# Mutating a minibinder against a TonB C-terminal domain protein

The target is a TonB C-terminal domain-containing protein from unclassified Bacteroidota, and its sequence here may represent just one domain.

Target sequence: MKNLYLIFLCLISLNGFSQINQEIKTEQVAHYPEGDDAFFMYLTKTLNYSPEAKLDKIRGKLMFSFDVDADSTISNIVFMNNIGYGVEDSLKNLLTPLKFAPKIMNGKKFKSNTMFTFPVFAH

The site spans helix residues between Asp37 and Lys45, the strand segments Arg59 to Lys61 and Met115 to Phe121, and loop residue His123.

The starting binder has 65 residues and two helices: SSEEEYDALLEQLFAVRGLDSIAGAEQERERQRGSPEYEALSARIAELDRRMFELFDEAQAVYDQ

Computed backbone of the complex, before any changes:
């Protein structure tokens, strides 16, 4: 998965060979329109930590997933682990109003699930 | 400026996350439990975690200035 970018570039450079037998099956995966770095920058700068989290200098990684609907809305937010200190609820509140570009296959939008590992550090 | 330095450190932190099959690597590690690949994946995850925590400390130091 982490080398998908390189695989995609290789496929582009082989256009003449691939065009004969290739069918475009997935045109895009669900993503934040400005990219993952912008998504994480927004979360990092907007997430409010409780006074207790700041005092205890909580640090870690929070794994979560959600569905991106064909209409770009987010639902079914699931946390795979627990940092505590109210971080999960705060992150859920930040995620709920966001819009993500949906999965597209053969020119059609689909609901899909996406997963992130977000670096949490209270400061 | 301190703000630009902080943002640059955050970008490095997200690049650790941008190796961001971390969630996928942890899931794959669990699928590999009991095999030689388990140790290699565990070591890679630990190295990514170590770098992430180093960047936390650097970003905090810049923020406190």

All structures and binding effects here come from computation, not measurement. Mutations always refer to the binder, and each candidate is compared with the parent sequence, the best design so far.

## Candidate 1: Phe14Leu + Arg17Leu + Met52Asp

Phe14 and Arg17 sit in helix 1 and Met52 in helix 2, with unknown contacts because the parent sequence has no reliable pose. How do these mutations alter the interaction?

Result: The predicted interaction is diminished. The pose remains uncertain, so contacts cannot explain why.

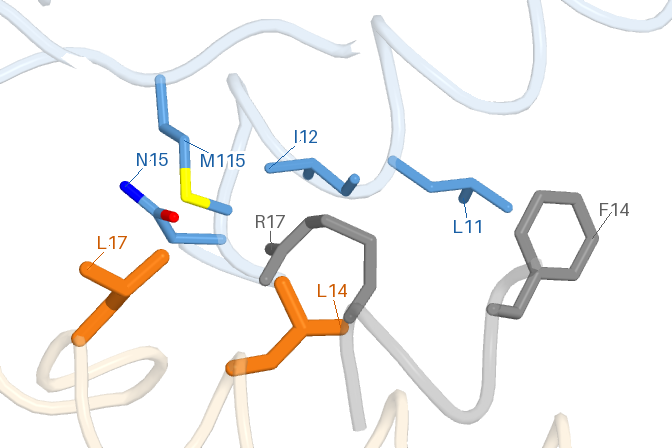
Phe14Leu + Arg17Leu near target Leu11, Ile12, Asn15 and Met115, with the parent overlaid on the new pose (old side chains gray, new orange, target blue). Here and below, any dashes link polar atoms that lie close in one sampled model; a bond that most other predictions lack is treated as absent in the text.

## Candidate 2: Phe53Val

A helix 2 aromatic ring gives way to a small, branched side chain. True or false: this favors binding?

Result: False; it is predicted to disfavor binding. Lost nonpolar surface may matter, though no dependable pose confirms this.

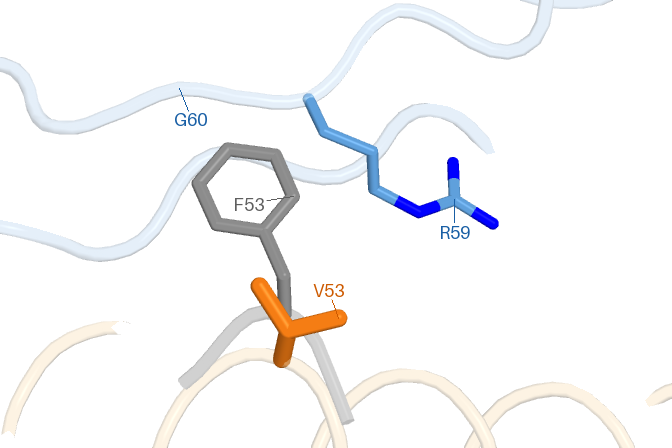
Phe53Val beside target Arg59 and Gly60.

## Candidate 3: Asp57Trp

A bulky aromatic replaces a helix 2 acid. Stronger binder, weaker binder, or no change?

Result: A weaker binder is predicted, with no trustworthy contacts to suggest a cause.

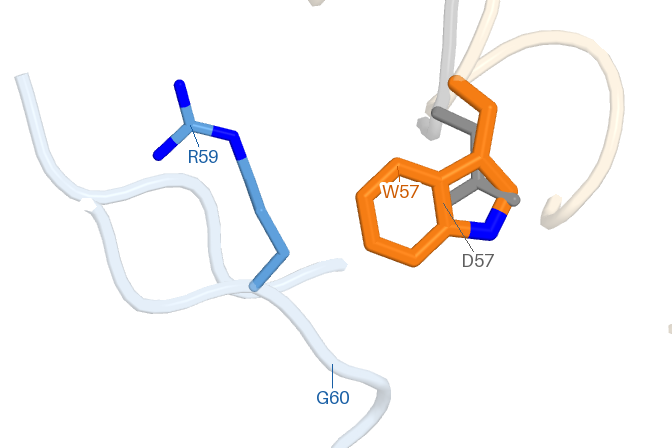
Asp57Trp near target Arg59 and Gly60, with the parent overlaid on the new pose.

## Candidate 4: Met52Pro

Proline replaces a flexible methionine in helix 2. Is this affinity-enhancing, affinity-reducing or affinity-neutral?

Result: Affinity-reducing, by prediction. Proline lacks a backbone amide hydrogen and may disrupt the helix.

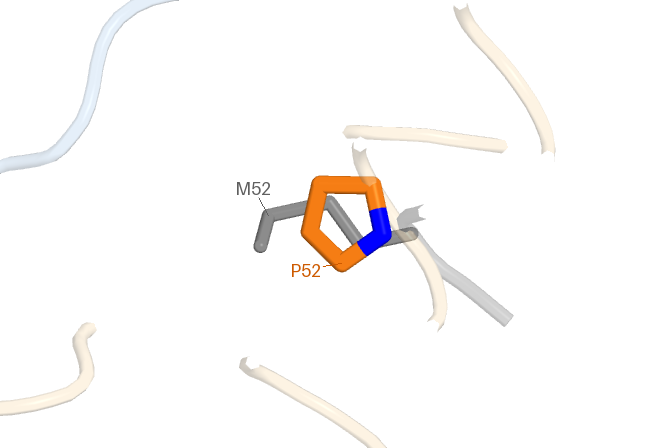
Met52Pro, with the parent overlaid on the new pose and no target residue close enough to draw.

## Candidate 5: Asp7Phe + Phe14Leu + Asp20Asn

Helix 1 trades two acids for neutral residues and Phe14 for leucine. Any binding benefit?

Result: None; the set is a predicted liability. With the pose unresolved, the cause is unclear.

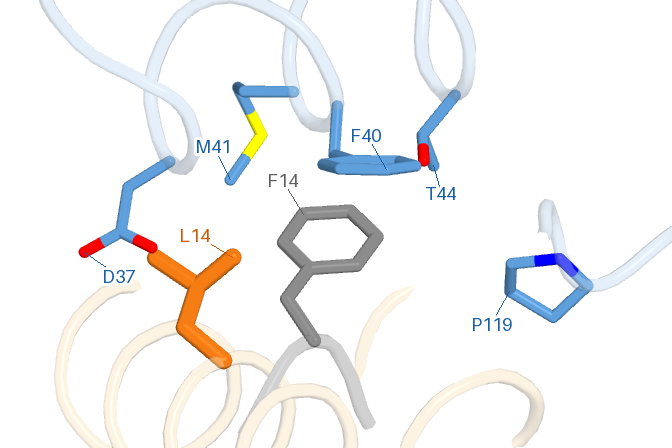
Phe14Leu amid target Phe40, Met41 and Pro119.

## Candidate 6: Phe14Arg + Phe53Ala

Each helix exchanges a phenylalanine, one for a charged side chain and one for a methyl group. Is the pair worth keeping?

Result: No, predicted binding declines. Either ring might supply useful hydrophobic surface.

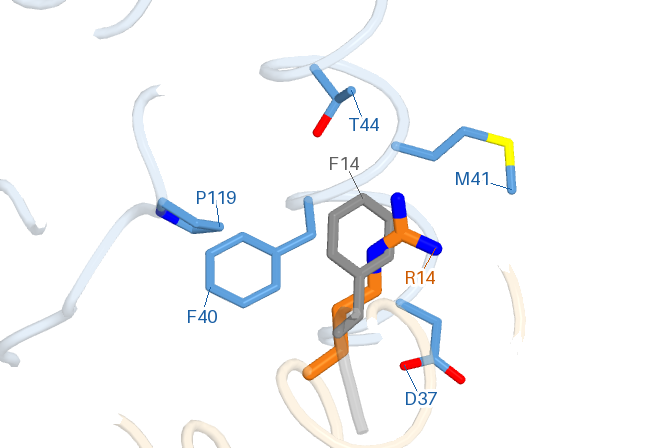
Phe14Arg amid target Phe40, Met41 and Pro119.

## Candidate 7: Glu11Val + Asp49Ser

One acid on each helix becomes neutral. How does the interaction respond?

Result: The predicted interaction is essentially unaltered. The pose is still doubtful, and the parent sequence stays.

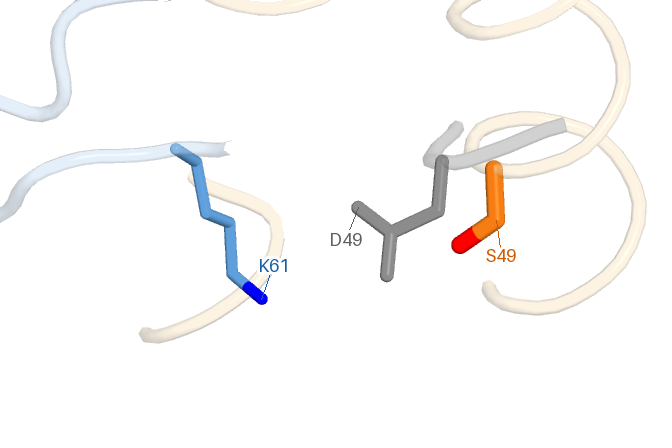
Asp49Ser beside target Lys61.

## Candidate 8: Phe14Met + Arg44Ala + Phe53Glu

Helix 1 takes a methionine, while helix 2 becomes more negative. True or false: binding is favored?

Result: False; modelled binding is disfavored. Removing both phenylalanines again may contribute, but their effects are not isolated.

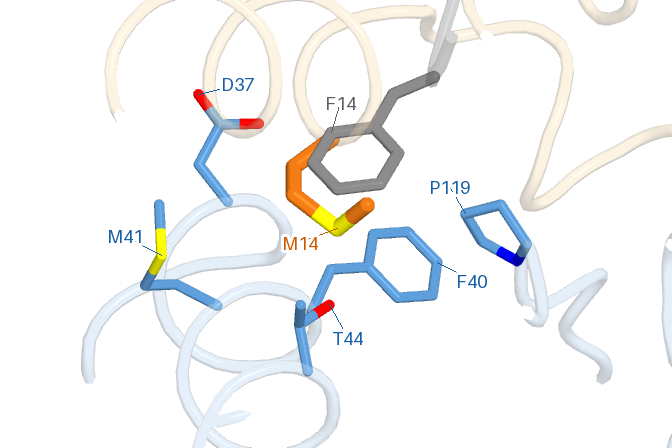
Phe14Met amid target Phe40, Met41 and Pro119.

## Candidate 9: Leu13Tyr + Asp49Glu

Helix 1 receives a phenol ring, and a helix 2 acid lengthens. Is the binder stronger, weaker or unchanged?

Result: Weaker, as computed. No settled pose offers an explanation.

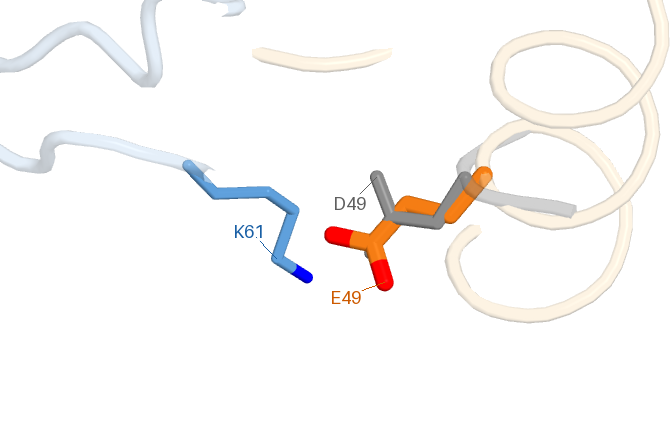
Asp49Glu near target Lys61, with the parent overlaid on the new pose.

## Candidate 10: Leu13Phe + Glu26Trp

Two aromatics enter helix 1. Do they enhance affinity, reduce it or leave it alone?

Result: They reduce predicted affinity. Extra aromatic surface alone seems insufficient to anchor the binder.

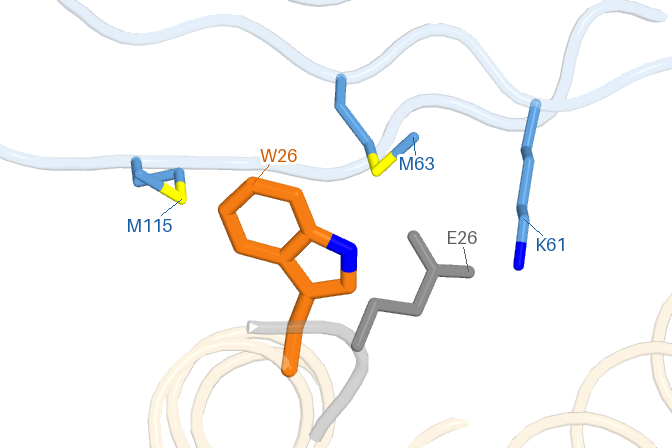
Glu26Trp near target Lys61, Met63 and Met115.

## Candidate 11: Leu10Ile + Ile45Leu + Asp57Lys

Side-chain branching shifts on both helices, and a helix 2 charge reverses. Does binding benefit?

Result: No, the combination is a computed liability. Shape and charge effects cannot be separated here.

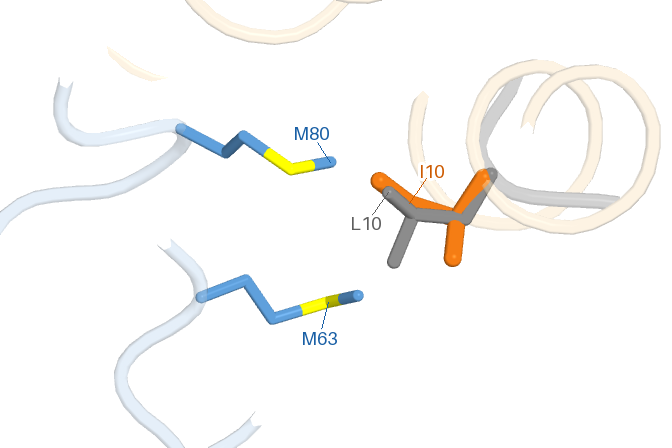
Leu10Ile near target Met63 and Met80, with the parent overlaid on the new pose.

## Candidate 12: Arg44Trp + Phe53Glu + Gln60Tyr

Helix 2 acquires two aromatics and swaps another for an acid. Are these worth adopting?

Result: No, expected binding falls. Every candidate replacing Phe53 has fared worse, suggesting that its ring is useful.

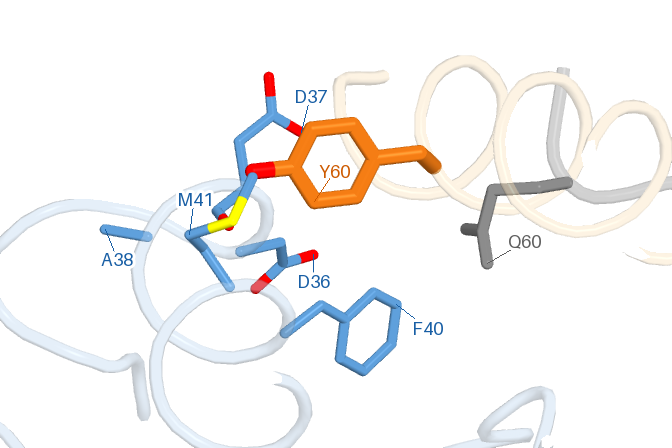
Gln60Tyr near target Asp37, Phe40 and Met41, with the parent overlaid on the new pose.

## Candidate 13: Tyr63Leu

The parent sequence is still the starting design, so Tyr63, near the end of helix 2, has no assignable contacts. How does leucine alter the interaction?

Result: The predicted interaction is greatly enhanced, and Tyr63Leu is carried forward. A well-defined pose emerges, with Leu63 resting against target Phe121 and His123. A compact aliphatic side chain probably fits beside these rings more easily than the longer, hydroxyl-tipped tyrosine.

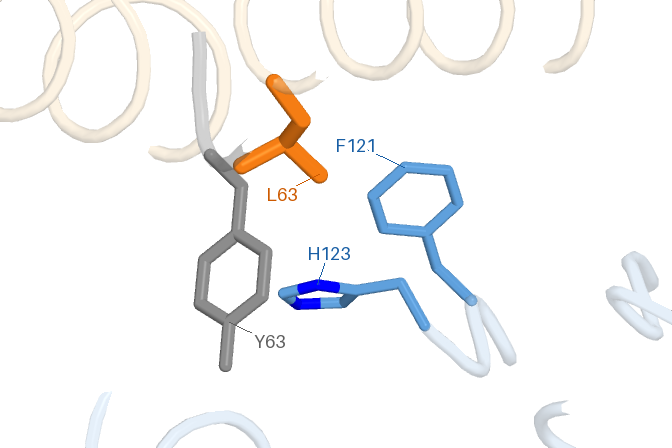
Tyr63Leu beside target Phe121 and His123.

## Candidate 14: Ala59Glu

Ala59, a turn earlier in helix 2, touches target Phe121. True or false: glutamate here favors binding?

Result: False; predicted binding is far worse, and Ala59 stays. The binder can no longer be placed reliably, plausibly because burying a carboxylate against a nonpolar ring is costly.

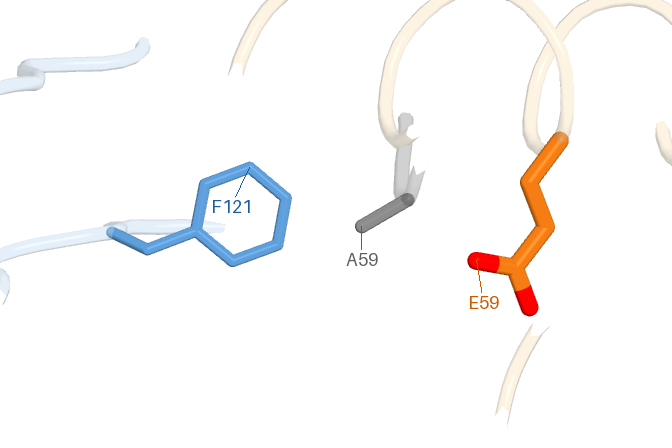
Ala59Glu beside target Phe121, with the candidate overlaid on the parent's pose.

## Candidate 15: Arg17Val + Ser21Gln

Neither Arg17 nor Ser21, both in helix 1, makes a consistent target contact. Do the replacements give a stronger binder, a weaker one or no change?

Result: A much stronger binder is predicted, and both mutations are kept. Val17 nestles against target Thr117 and Pro119, and binder Asp7 now meets target Met41, while Gln21 has no regular partner. Valine's short nonpolar branches may suit this strand surface, although neither mutation is tested alone.

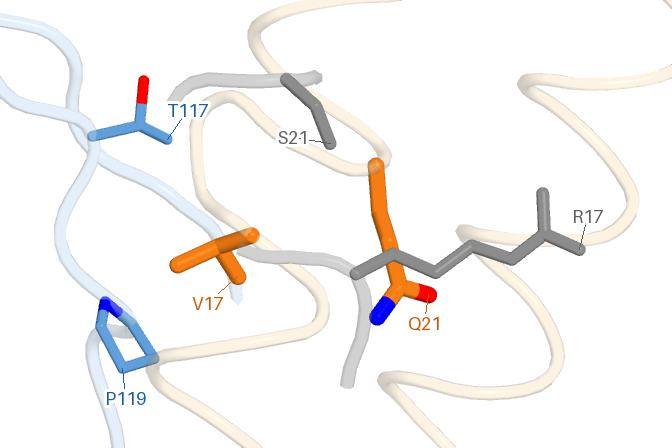
Arg17Val + Ser21Gln with target Thr117 and Pro119, the parent overlaid on the new pose.

## Candidate 16: Glu11Leu + Ser35Gly + Ala59Leu

Glu11 in helix 1 grazes target Met41, loop residue Ser35 has no lasting target contact, and Ala59 in helix 2 touches target Phe121. Is this set affinity-enhancing, affinity-reducing or affinity-neutral?

Result: Affinity-enhancing, by prediction, and all three join the parent sequence. Leu11 lies against target Asp37 and Met41, Leu59 keeps the contact with target Phe121, and Gly35 remains unengaged. Leucine at position 11 may cover the methionine better while removing a negative charge near the aspartate, but the gain belongs to the whole set.

Elsewhere, binder Asp20 now contacts target Lys61 and forms a salt bridge with it, while binder Ile22 and Glu26 release that lysine. Binder Gln21 gains a hydrogen bond to the backbone of target Met115, and binder Asp7 leaves target Met41.

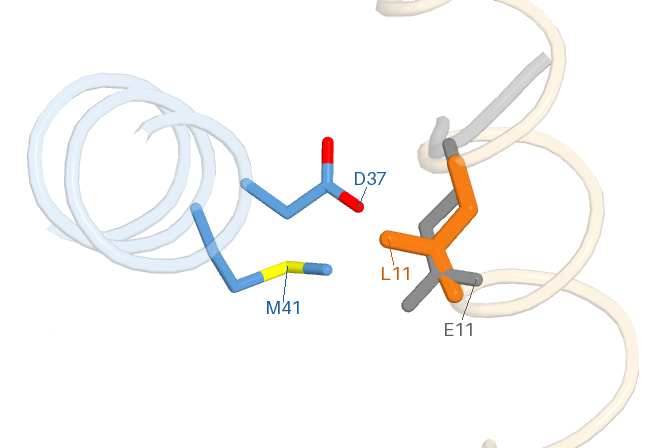
Glu11Leu beside target Asp37 and Met41.

## Candidate 17: Phe14Ile + Gln60Lys

Phe14 in helix 1 contacts target Phe40, Met41 and Pro119, while Gln60 in helix 2 hydrogen-bonds to target Arg59. Any binding benefit from replacing them?

Result: None; the pair is a large predicted liability and is dropped. Ile14 retains target Phe40 and Met41 but misses Pro119, and Lys60 only brushes target Arg59 and Phe121. Binder Tyr6 also loses target Phe121, although binder Asp7 regains target Met41 and binder Asp57 forms a salt bridge with target Arg59.

Isoleucine may be too short to span the target's helix and strand, and lysine trades a hydrogen bond for possible charge repulsion. Either could explain the loss.

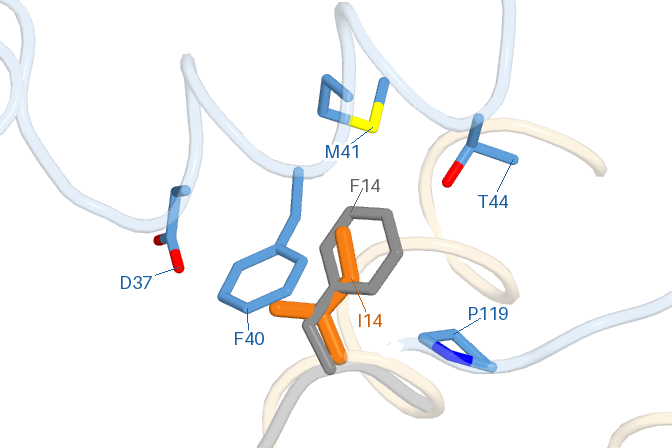
Phe14Ile amid target Phe40, Met41 and Pro119.

## Candidate 18: Leu11Phe + Phe56Arg

Leu11 in helix 1 touches target Asp37 and Met41. Phe56 in helix 2 lies across target Arg59, Gly60, Pro119, Val120 and Phe121. Would these mutations be worth keeping?

Result: No, predicted binding declines sharply, and no reliable pose remains. Arginine at position 56 probably sacrifices broad aromatic packing and brings positive charge near target Arg59, though crowding by Phe11 could contribute.

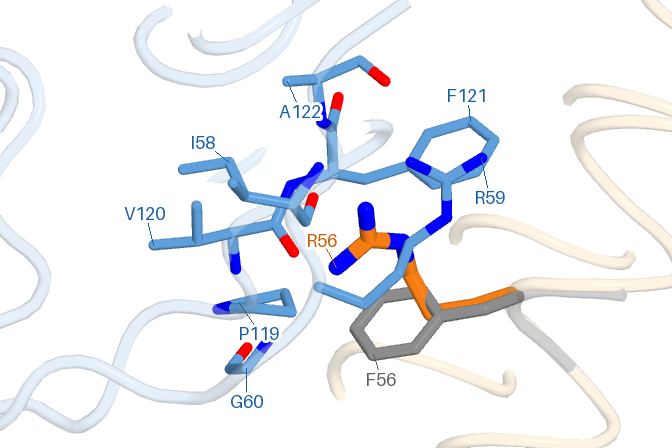
Phe56Arg near target Arg59, Gly60, Pro119 and Phe121, with the candidate overlaid on the parent's pose.

## What this target wants from a binder

The best design is candidate 16, predicted to bind far better than the start. It carries Glu11Leu + Arg17Val + Ser21Gln + Ser35Gly + Ala59Leu + Tyr63Leu.

Final sequence: SSEEEYDALLLQLFAVVGLDQIAGAEQERERQRGGPEYEALSARIAELDRRMFELFDELQAVLDQ

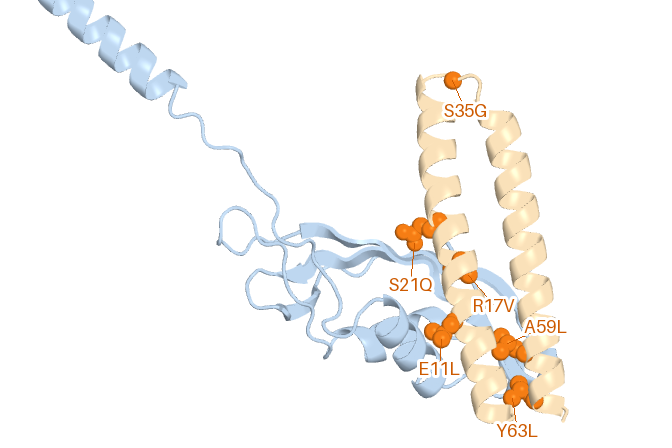
The final complex, with the target pale blue, the binder pale orange and side chains that differ from the start as orange spheres.

The predictions favor aromatic anchors flanked by aliphatic side chains. On binder helix 1, Phe14 links target Phe40 and Met41 to Pro119. Binder Leu10 and Leu11 cover target Met41, and binder Leu13 and Val17 meet target Pro119. On helix 2, Phe56 spans both target strand segments and Phe53 leans on target Arg59, while Leu59 and Leu63 gather around target Phe121.

Polar partners complete the modelled interface. Binder Asp20 and Asp49 form salt bridges with target Lys61, as binder Asp7 does with target Lys45. Binder Gln21 hydrogen-bonds to target Met115 and Thr117, and binder Gln60 to target Arg59.

Single binder mutations favor leucine over tyrosine at position 63 and argue against proline at 52, valine at 53, tryptophan at 57 and glutamate at 59. Less directly, combined mutations suggest keeping Phe14, Phe56 and Gln60, and avoiding new positive charge beside target Arg59.